# Binder design against L-ectoine synthase

Target, L-ectoine synthase: MIVRTTAEITDTERDITSEDGNWRSKRIILGGDKVGFSFHETTIKAGSVNEFHYANHVEAVWLVEGTGKLIDLDNDKVYELGPGSMYLLNGHERHRVEPETEMRMLCVFNPPVTGREVHDENGVYPLIEVPA

Starting minibinder: QRISREEMLRRQAPVMAAMYQVQLKYLEGDYNDMSPQEKEAFDAEMRPLYQQMEAVRKAYKGQ

Predicted structure:
């Protein structure tokens, strides 16, 4: 049994803020915990515009607090989100999150985030290019 | 021409399982806790799996 709090991981290597400061991810479970998924608490600033693409993971998100828009950029669909909303990126959709208020969400990734993944300046996890 | 989302997820399932097995082999903590030699070995084992993930994703998206 592992018990871990966000207070314990705050300001550690598990506490990641984006380069633009628009989002902060507290990595509660990572690949090194050896359970086949990672689990994050992410906060996203009110009024920010954030684009994400998870090419090598399936992500599920549970919105705990906040309101805003989710834009499916692959299919040009817009969703209004509020507390208790879930979204599942089972098509590796490029997507945009536009918080109206600060959003706090729980994120699950399969397979786990390893810590190698680096967001670019637009908040996108870059595809790891693999030479032939 | 394009495969369904269900077929993509079905084809990706064994690849994702293999990616997890590579993580189990190398990860004591996070990627950054590994030695340079371990990072190189991890990246080399993951690379063909990332290529398989990309190929299946392209077949789904029609790319």
């Amino acid at each position: 049994m592992i018990v871990r709090t966000t207070a314990e991981i705050t300001d550690t290597e598990r506490d990641i803020t984006s380069e633009d400061g628009n989002w902060r991810s507290k990595r509660i479970i990572l690949g090194g915990d050896k359970v086949g998924f990672s689990f994050h608490e992410t906060t996203i600033k009110a009024g920010s515009v954030n684009e994400f693409h998870y090419a090598n993971h399936v992500e599920a998100v549970w919105l705990v607090e906040g309101t805003g828009k989710l834009i499916d950029l692959d299919n040009d669909k817009v969703y209004e989100l509020g507390p208790g909303s879930m979204y599942l990126l089972n098509g590796h959709e490029r997507h945009r999150v536009e918080p109206e208020t600060e959003m706090r969400m729980l994120c699950v990734f399969n397979p786990p985030v390893t810590g190698r993944e680096v967001h670019d300046e637009n908040g996108v996890y870059p595809l790891i290019e693999v030479p032939a | 021409q394009r495969i369904s989302r269900e077929e993509m997820l079905r084809r990706q399932a064994p690849v994702m399982a293999a990616m997890y097995q590579v993580q189990l082999k190398y990860l004591e903590g996070d990627y950054n806790d590994m030695s340079p030699q371990e990072k190189e070995a991890f990246d080399a084992e993951m690379r063909p799996l990332y290529q398989q993930m990309e190929a299946v994703r392209k077949a789904y998206k029609g790319q």

All structures and outcomes here are computed predictions, unverified by experiment.

## Round 1

Is binding impaired by Y20E?

Result: Yes, it is predicted to be impaired. Tyr20, in the binder's first helix, packs against the target's Gly36 and hydrogen-bonds to the backbone of its Lys34, Val35 and Gly36. Glutamate only grazes the target's Gly36, Asn110 and Pro111, probably because it lacks the ring's reach and a hydroxyl to donate a hydrogen bond. The starting sequence remains the working design.

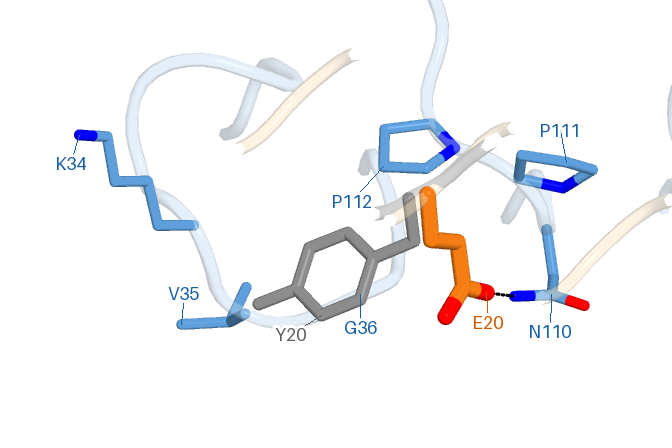
Y20E near the target's Lys34, Val35 and Gly36, with the old side chain gray, the new one orange and target residues blue. Only one of the repeated predictions is pictured each time, with dashes for its possible hydrogen bonds; some don't hold up in repeat predictions, and the text doesn't count them.

## Round 2

Could you check whether M8S/R47I gives the target a stronger partner than the working design?

Result: No, a far weaker one is predicted. The binder's Met8 lies against the target's Gly91 and His92, and its Arg47, in the second helix, against Val130. The variant has no reliable placement. Both substitutions shorten a side chain and may remove packing, but their effects cannot be separated.

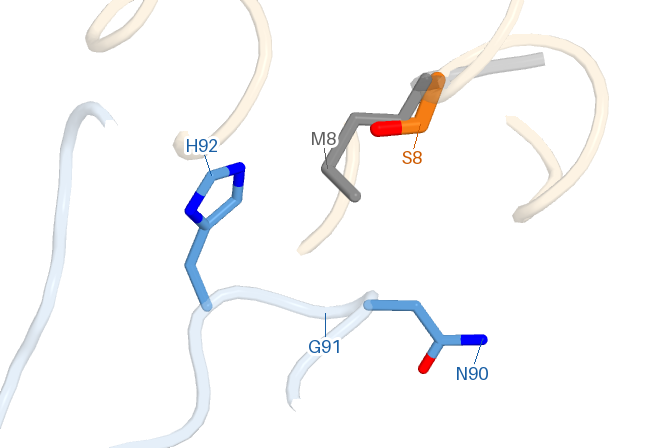
M8S by the target's Asn90, Gly91 and His92, with the variant overlaid on the earlier design's pose.

## Round 3

Would the Q12M/R57K variant be preferred over the working design for engaging the target?

Result: No, the working design is expected to bind far better. The binder's Gln12 and Arg57 both lean on the target's His92. Gln12 hydrogen-bonds to it, while Arg57 bonds to the backbone of the target's Ala55. Methionine cannot replace an amide's hydrogen bonding, though with two substitutions and an uncertain pose, that explanation is tentative.

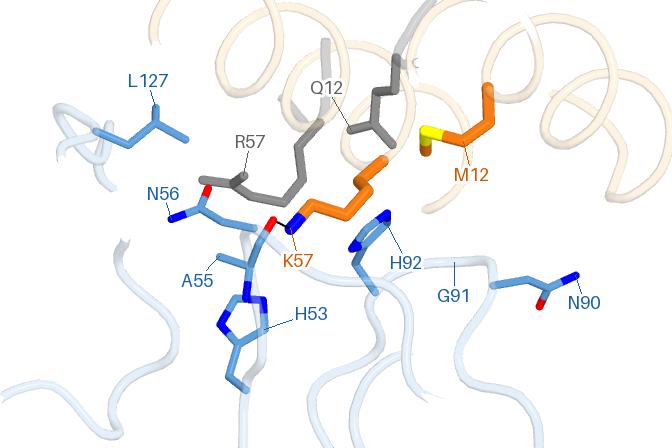
Q12M/R57K around the target's Ala55, Asn56 and His92.

## Round 4

True or false: compared with the working design, R57I changes binding very little.

Result: False; modelled binding deteriorates sharply, leaving no dependable pose. Isoleucine is short, branched and nonpolar, so it cannot reproduce Arg57's hydrogen bond from the binder's second helix to the target's Ala55 backbone. This lone substitution suggests that the site needs a long hydrogen-bond donor.

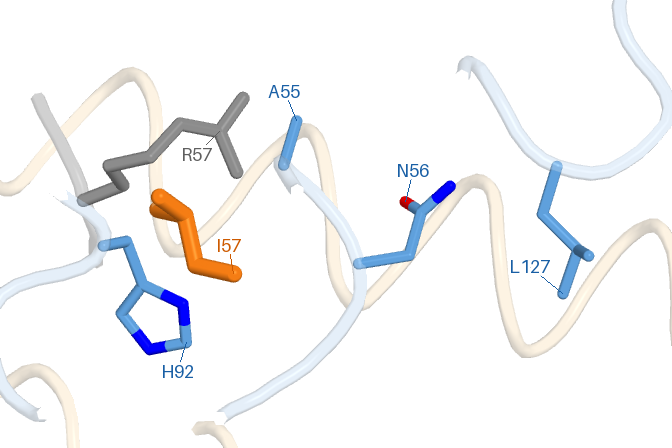
R57I beside the target's Ala55, Asn56 and His92.

## Round 5

Does the R5Y/L27Y variant hold on to the target more tightly?

Result: Seemingly not; its predicted grip loosens greatly. The binder's Arg5 hydrogen-bonds to the target's Asn90 and forms a salt bridge with Glu93. Leu27, in the binder's loop, rests on the target's Gly31 and Thr114. Losing the charge or adding a hydroxyl-bearing ring could each be costly, but the pose is too uncertain to tell.

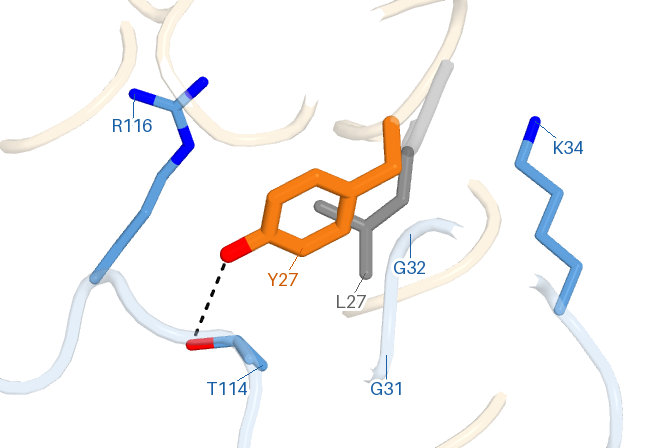
L27Y among the target's Gly31, Gly32, Lys34 and Thr114.

## Round 6

Is binding impaired by R47E?

Result: Yes, according to the prediction. The long side chain of the binder's Arg47 lies against the target's Val130, whereas glutamate makes no lasting contact. A shorter, negatively charged group probably suits this nonpolar spot poorly. New packing between the binder's Leu27 and the target's Gly32 does not compensate.

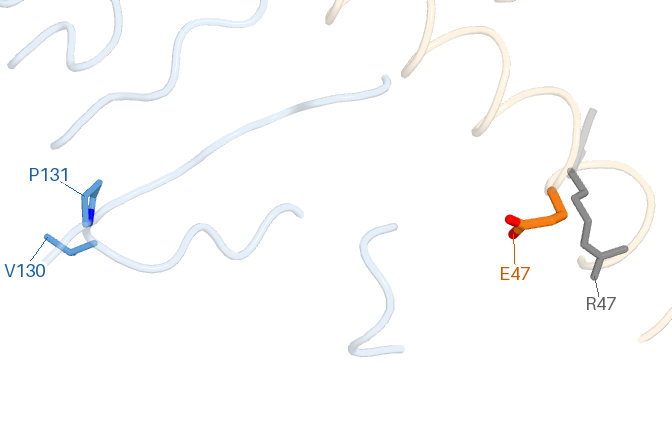
R47E near the target's Val130 and Pro131.

## Round 7

Does Q23K/E28T give the target a stronger partner than the working design?

Result: No, a much weaker one is expected, with no trustworthy pose. The binder's Gln23 hydrogen-bonds to the backbone of the target's Pro112 and packs against Pro112 and Thr114. Its Glu28 merely brushes the target's Gly32 and Lys34. Exchanging a well-placed neutral amide for a charge is the likelier problem, though neither substitution is tested alone.

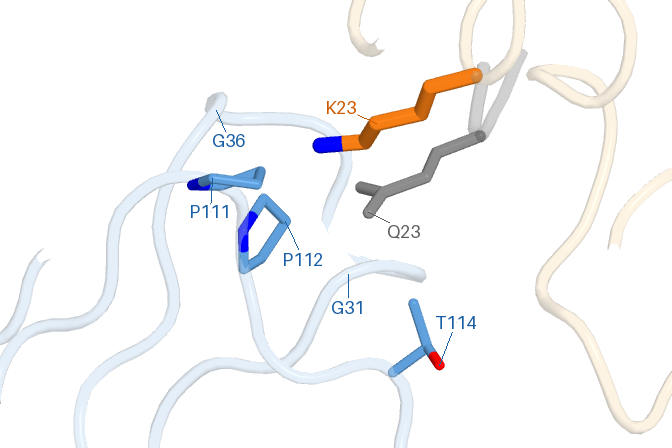
Q23K next to the target's Pro111, Pro112 and Thr114.

## Round 8

Would the Q12Y/Q51L variant be preferred for engaging the target?

Result: No, the working design is predicted to bind better. The binder's Gln12 hydrogen-bonds to the target's His92, and its Gln51 rests on Val130. Leucine would seem a reasonable neighbour for valine, while tyrosine may be too bulky to preserve the histidine bond. The variant cannot be placed with confidence, so the cause stays open.

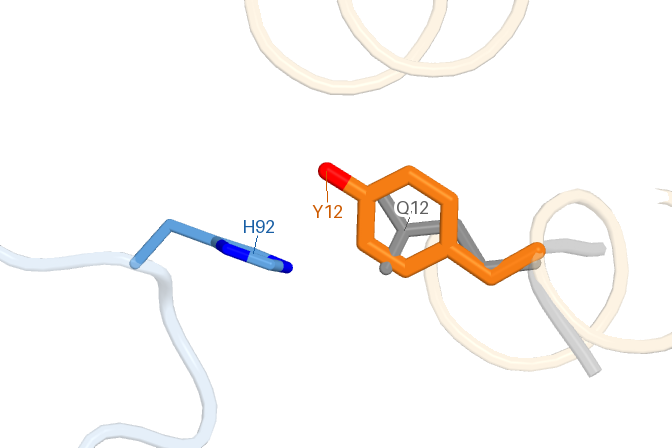
Q12Y facing the target's His92.

## Round 9

True or false: compared with the working design, L27I/R57K changes binding very little.

Result: True, in the model. The binder's Ile27 still meets the target's Thr114 but loses leucine's contacts with Gly31 and Lys34. Lys57 trades the bond to the target's Ala55 for hydrogen bonds to His53 and the His92 backbone, which the binder's Lys61 releases. Another long donor can apparently serve at position 57, casting suspicion on Q12M in round 3. The working design stays unchanged.

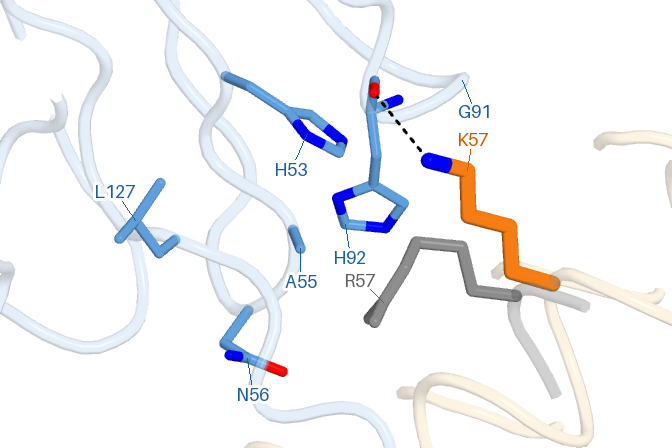
R57K near the target's His53, Ala55 and His92.

## Round 10

Does the M8T/M53H variant hold on to the target more tightly?

Result: Seemingly not; its computed grip is far looser, and its position is unresolved. The binder's Met8 covers the target's Gly91 and His92, and its Met53 packs against Asn56. Both flexible, nonpolar side chains become more polar and less adaptable. That may spoil the fit, but neither can be singled out.

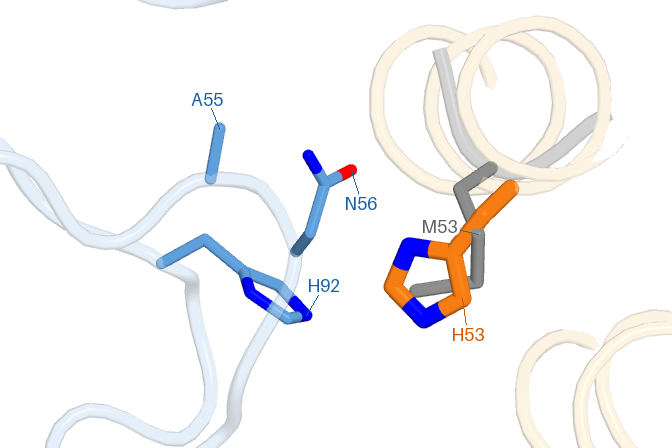
M53H beside the target's Ala55, Asn56 and His92.

## Round 11

Is binding impaired by M16F/N32P?

Result: Not at all; it is predicted to be enhanced. Met16, in the binder's first helix, touches the target's Val58 and Pro111. Phenylalanine keeps both and adds Asn56, His57 and Asn110, suggesting that a broad ring fills this patch better. In the binder's loop, Pro32 meets the target's Gly115, where asparagine had no stable partner. Either may contribute, and both enter the working design.

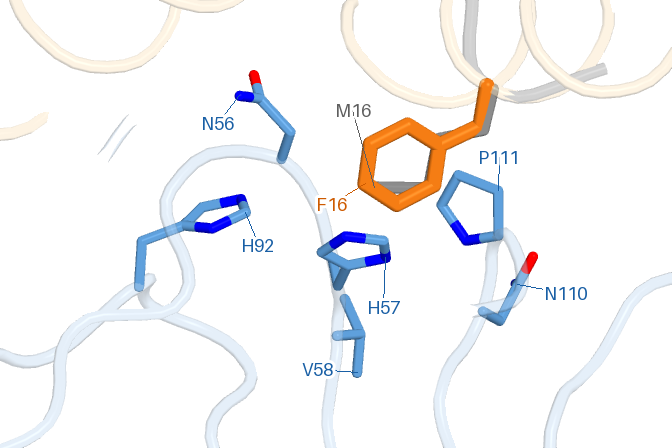
M16F among the target's Asn56, His57, Val58, Asn110 and Pro111.

## Round 12

Could you check whether R5F gives the target a stronger partner than the working design?

Result: No, the model predicts a weaker one. Like Arg5, the binder's Phe5 packs against the target's Asn90, but it cannot form the salt bridge to Glu93. The binder's Met8, Phe16 and Trp-free position 60 also lose packing. This edge of the site appears to prefer a polar side chain, and Arg5 stays.

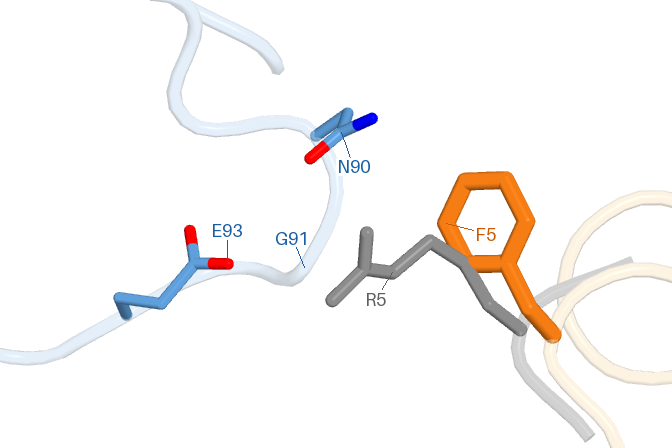
R5F by the target's Asn90, Gly91 and Glu93.

## Round 13

Would the L27F variant be preferred over the working design for engaging the target?

Result: No; neither is expected to bind better. The binder's Phe27 reproduces leucine's packing against the target's Gly31 and Thr114 and its backbone hydrogen bond to Lys34. A ring evidently fits without adding anything, so bulk alone is unlikely to explain round 5. Leucine is retained.

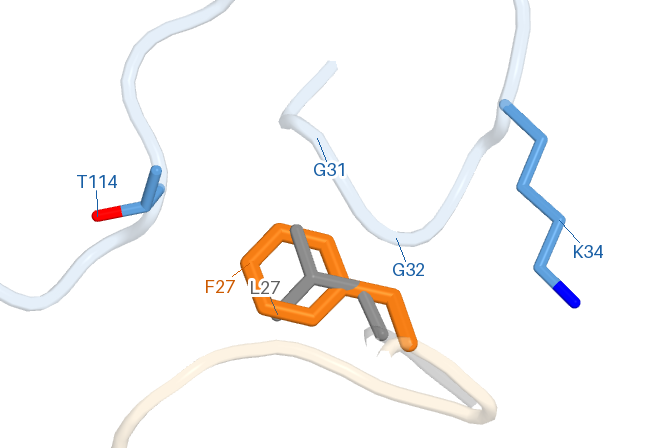
L27F near the target's Gly31, Lys34 and Thr114.

## Round 14

True or false: compared with the working design, L9Q/Y60W changes binding very little.

Result: False; predicted binding improves. Near the end of the binder's second helix, Trp60 keeps tyrosine's packing on the target's Gly91 and adds a hydrogen bond to its backbone, as an indole NH can. The binder's Leu9 only skims the target's Asn90, and Gln9 has no steady partner. Meanwhile, the binder's Arg5 gives up its salt bridge and bonds to the Asn90 backbone. Trp60 is the more plausible contributor, though it is not tested alone, and both substitutions are kept.

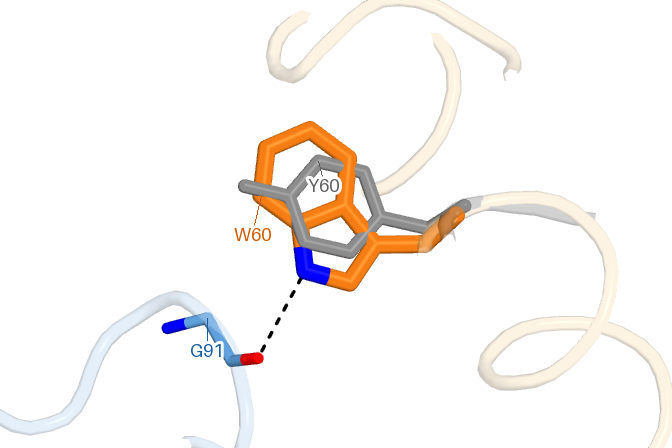
Y60W against the target's Gly91.

## Round 15

Does the F16G/P32N variant hold on to the target more tightly?

Result: Seemingly not; its predicted grip weakens drastically, with no convincing pose. Glycine removes the ring that the binder lays across the target's Asn56, His57, Val58, Asn110 and Pro111, and it may destabilize the helix. P32N replaces the proline that meets the target's Gly115. Since the starting binder docks with Asn32, glycine is the likelier cause.

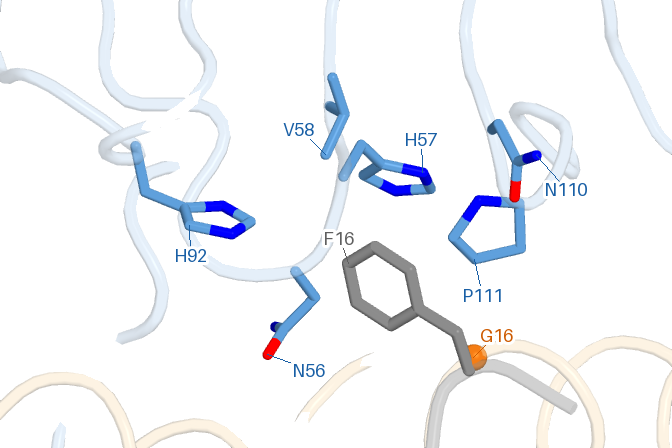
F16G opposite the target's Asn56, Val58 and Pro111.

## Round 16

Is binding impaired by P32W?

Result: Not at all; modelled binding is enhanced. The binder's Pro32 touches only the target's Gly115, while tryptophan also reaches Glu13, Arg14 and Leu30. Its large ring probably gains by covering both leucine and the nonpolar stems of the charged residues. The benefit survives the loss of contacts between the binder's Tyr31 and the target's Thr114, and Trp32 joins the working design.

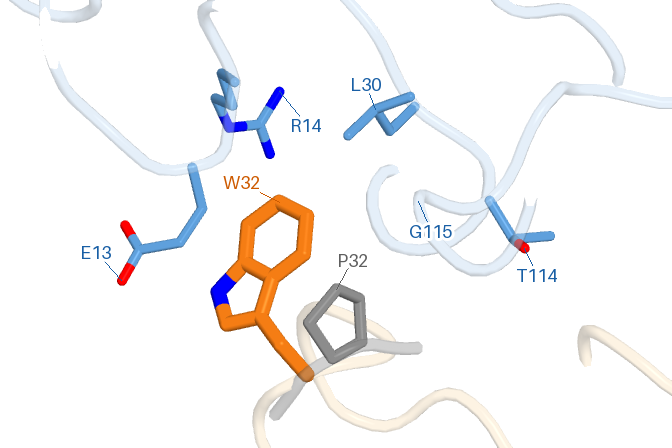
P32W among the target's Glu13, Arg14, Leu30 and Gly115.

## What this target wants from a binder

The best design carries L9Q/M16F/N32W/Y60W. It has a confidently modelled interface and is predicted to bind far better than the starting sequence.

Final minibinder: QRISREEMQRRQAPVFAAMYQVQLKYLEGDYWDMSPQEKEAFDAEMRPLYQQMEAVRKAWKGQ

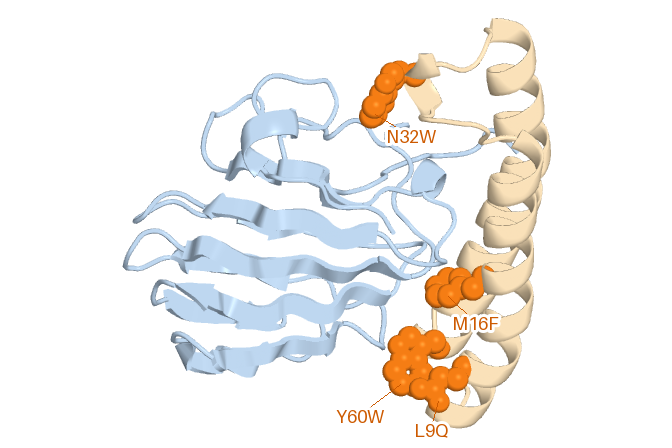
The whole final complex, with the target pale blue, the binder pale orange and side chains that differ from the start shown as orange spheres.

The predictions favor aromatic side chains spread across the target's loop-rich surface. The binder's Trp32 spans the target's Glu13, Arg14, Leu30 and Gly115, and is the only gain traced to a single substitution. Its Phe16 covers the patch around the target's Val58 and Pro111, and its Trp60 lies on Gly91. Binder position 27 accepts leucine, phenylalanine or, alongside R57K, isoleucine.

They also favor hydrogen-bond donors that reach the target's exposed backbone. The binder's Tyr20 bonds to the target's Lys34 and Gly36, Gln23 to Pro112, Arg57 to Ala55, and Arg5 to Asn90. Lysine appears workable at position 57. The binder's Gln12 bonds to the target's His92, and is worth keeping on the evidence of paired substitutions. Salt bridges from the binder's Asp30, Asp43 and Lys61 to the target's Arg14, Arg116 and Asp74 complete the modelled interface, though their value is untested.

The predictions argue most directly against glutamate at binder positions 20 and 47, and against replacing Arg5 with phenylalanine or Arg57 with isoleucine. Paired substitutions also warn, less certainly, against glycine at 16, lysine at 23 and small polar residues at 8.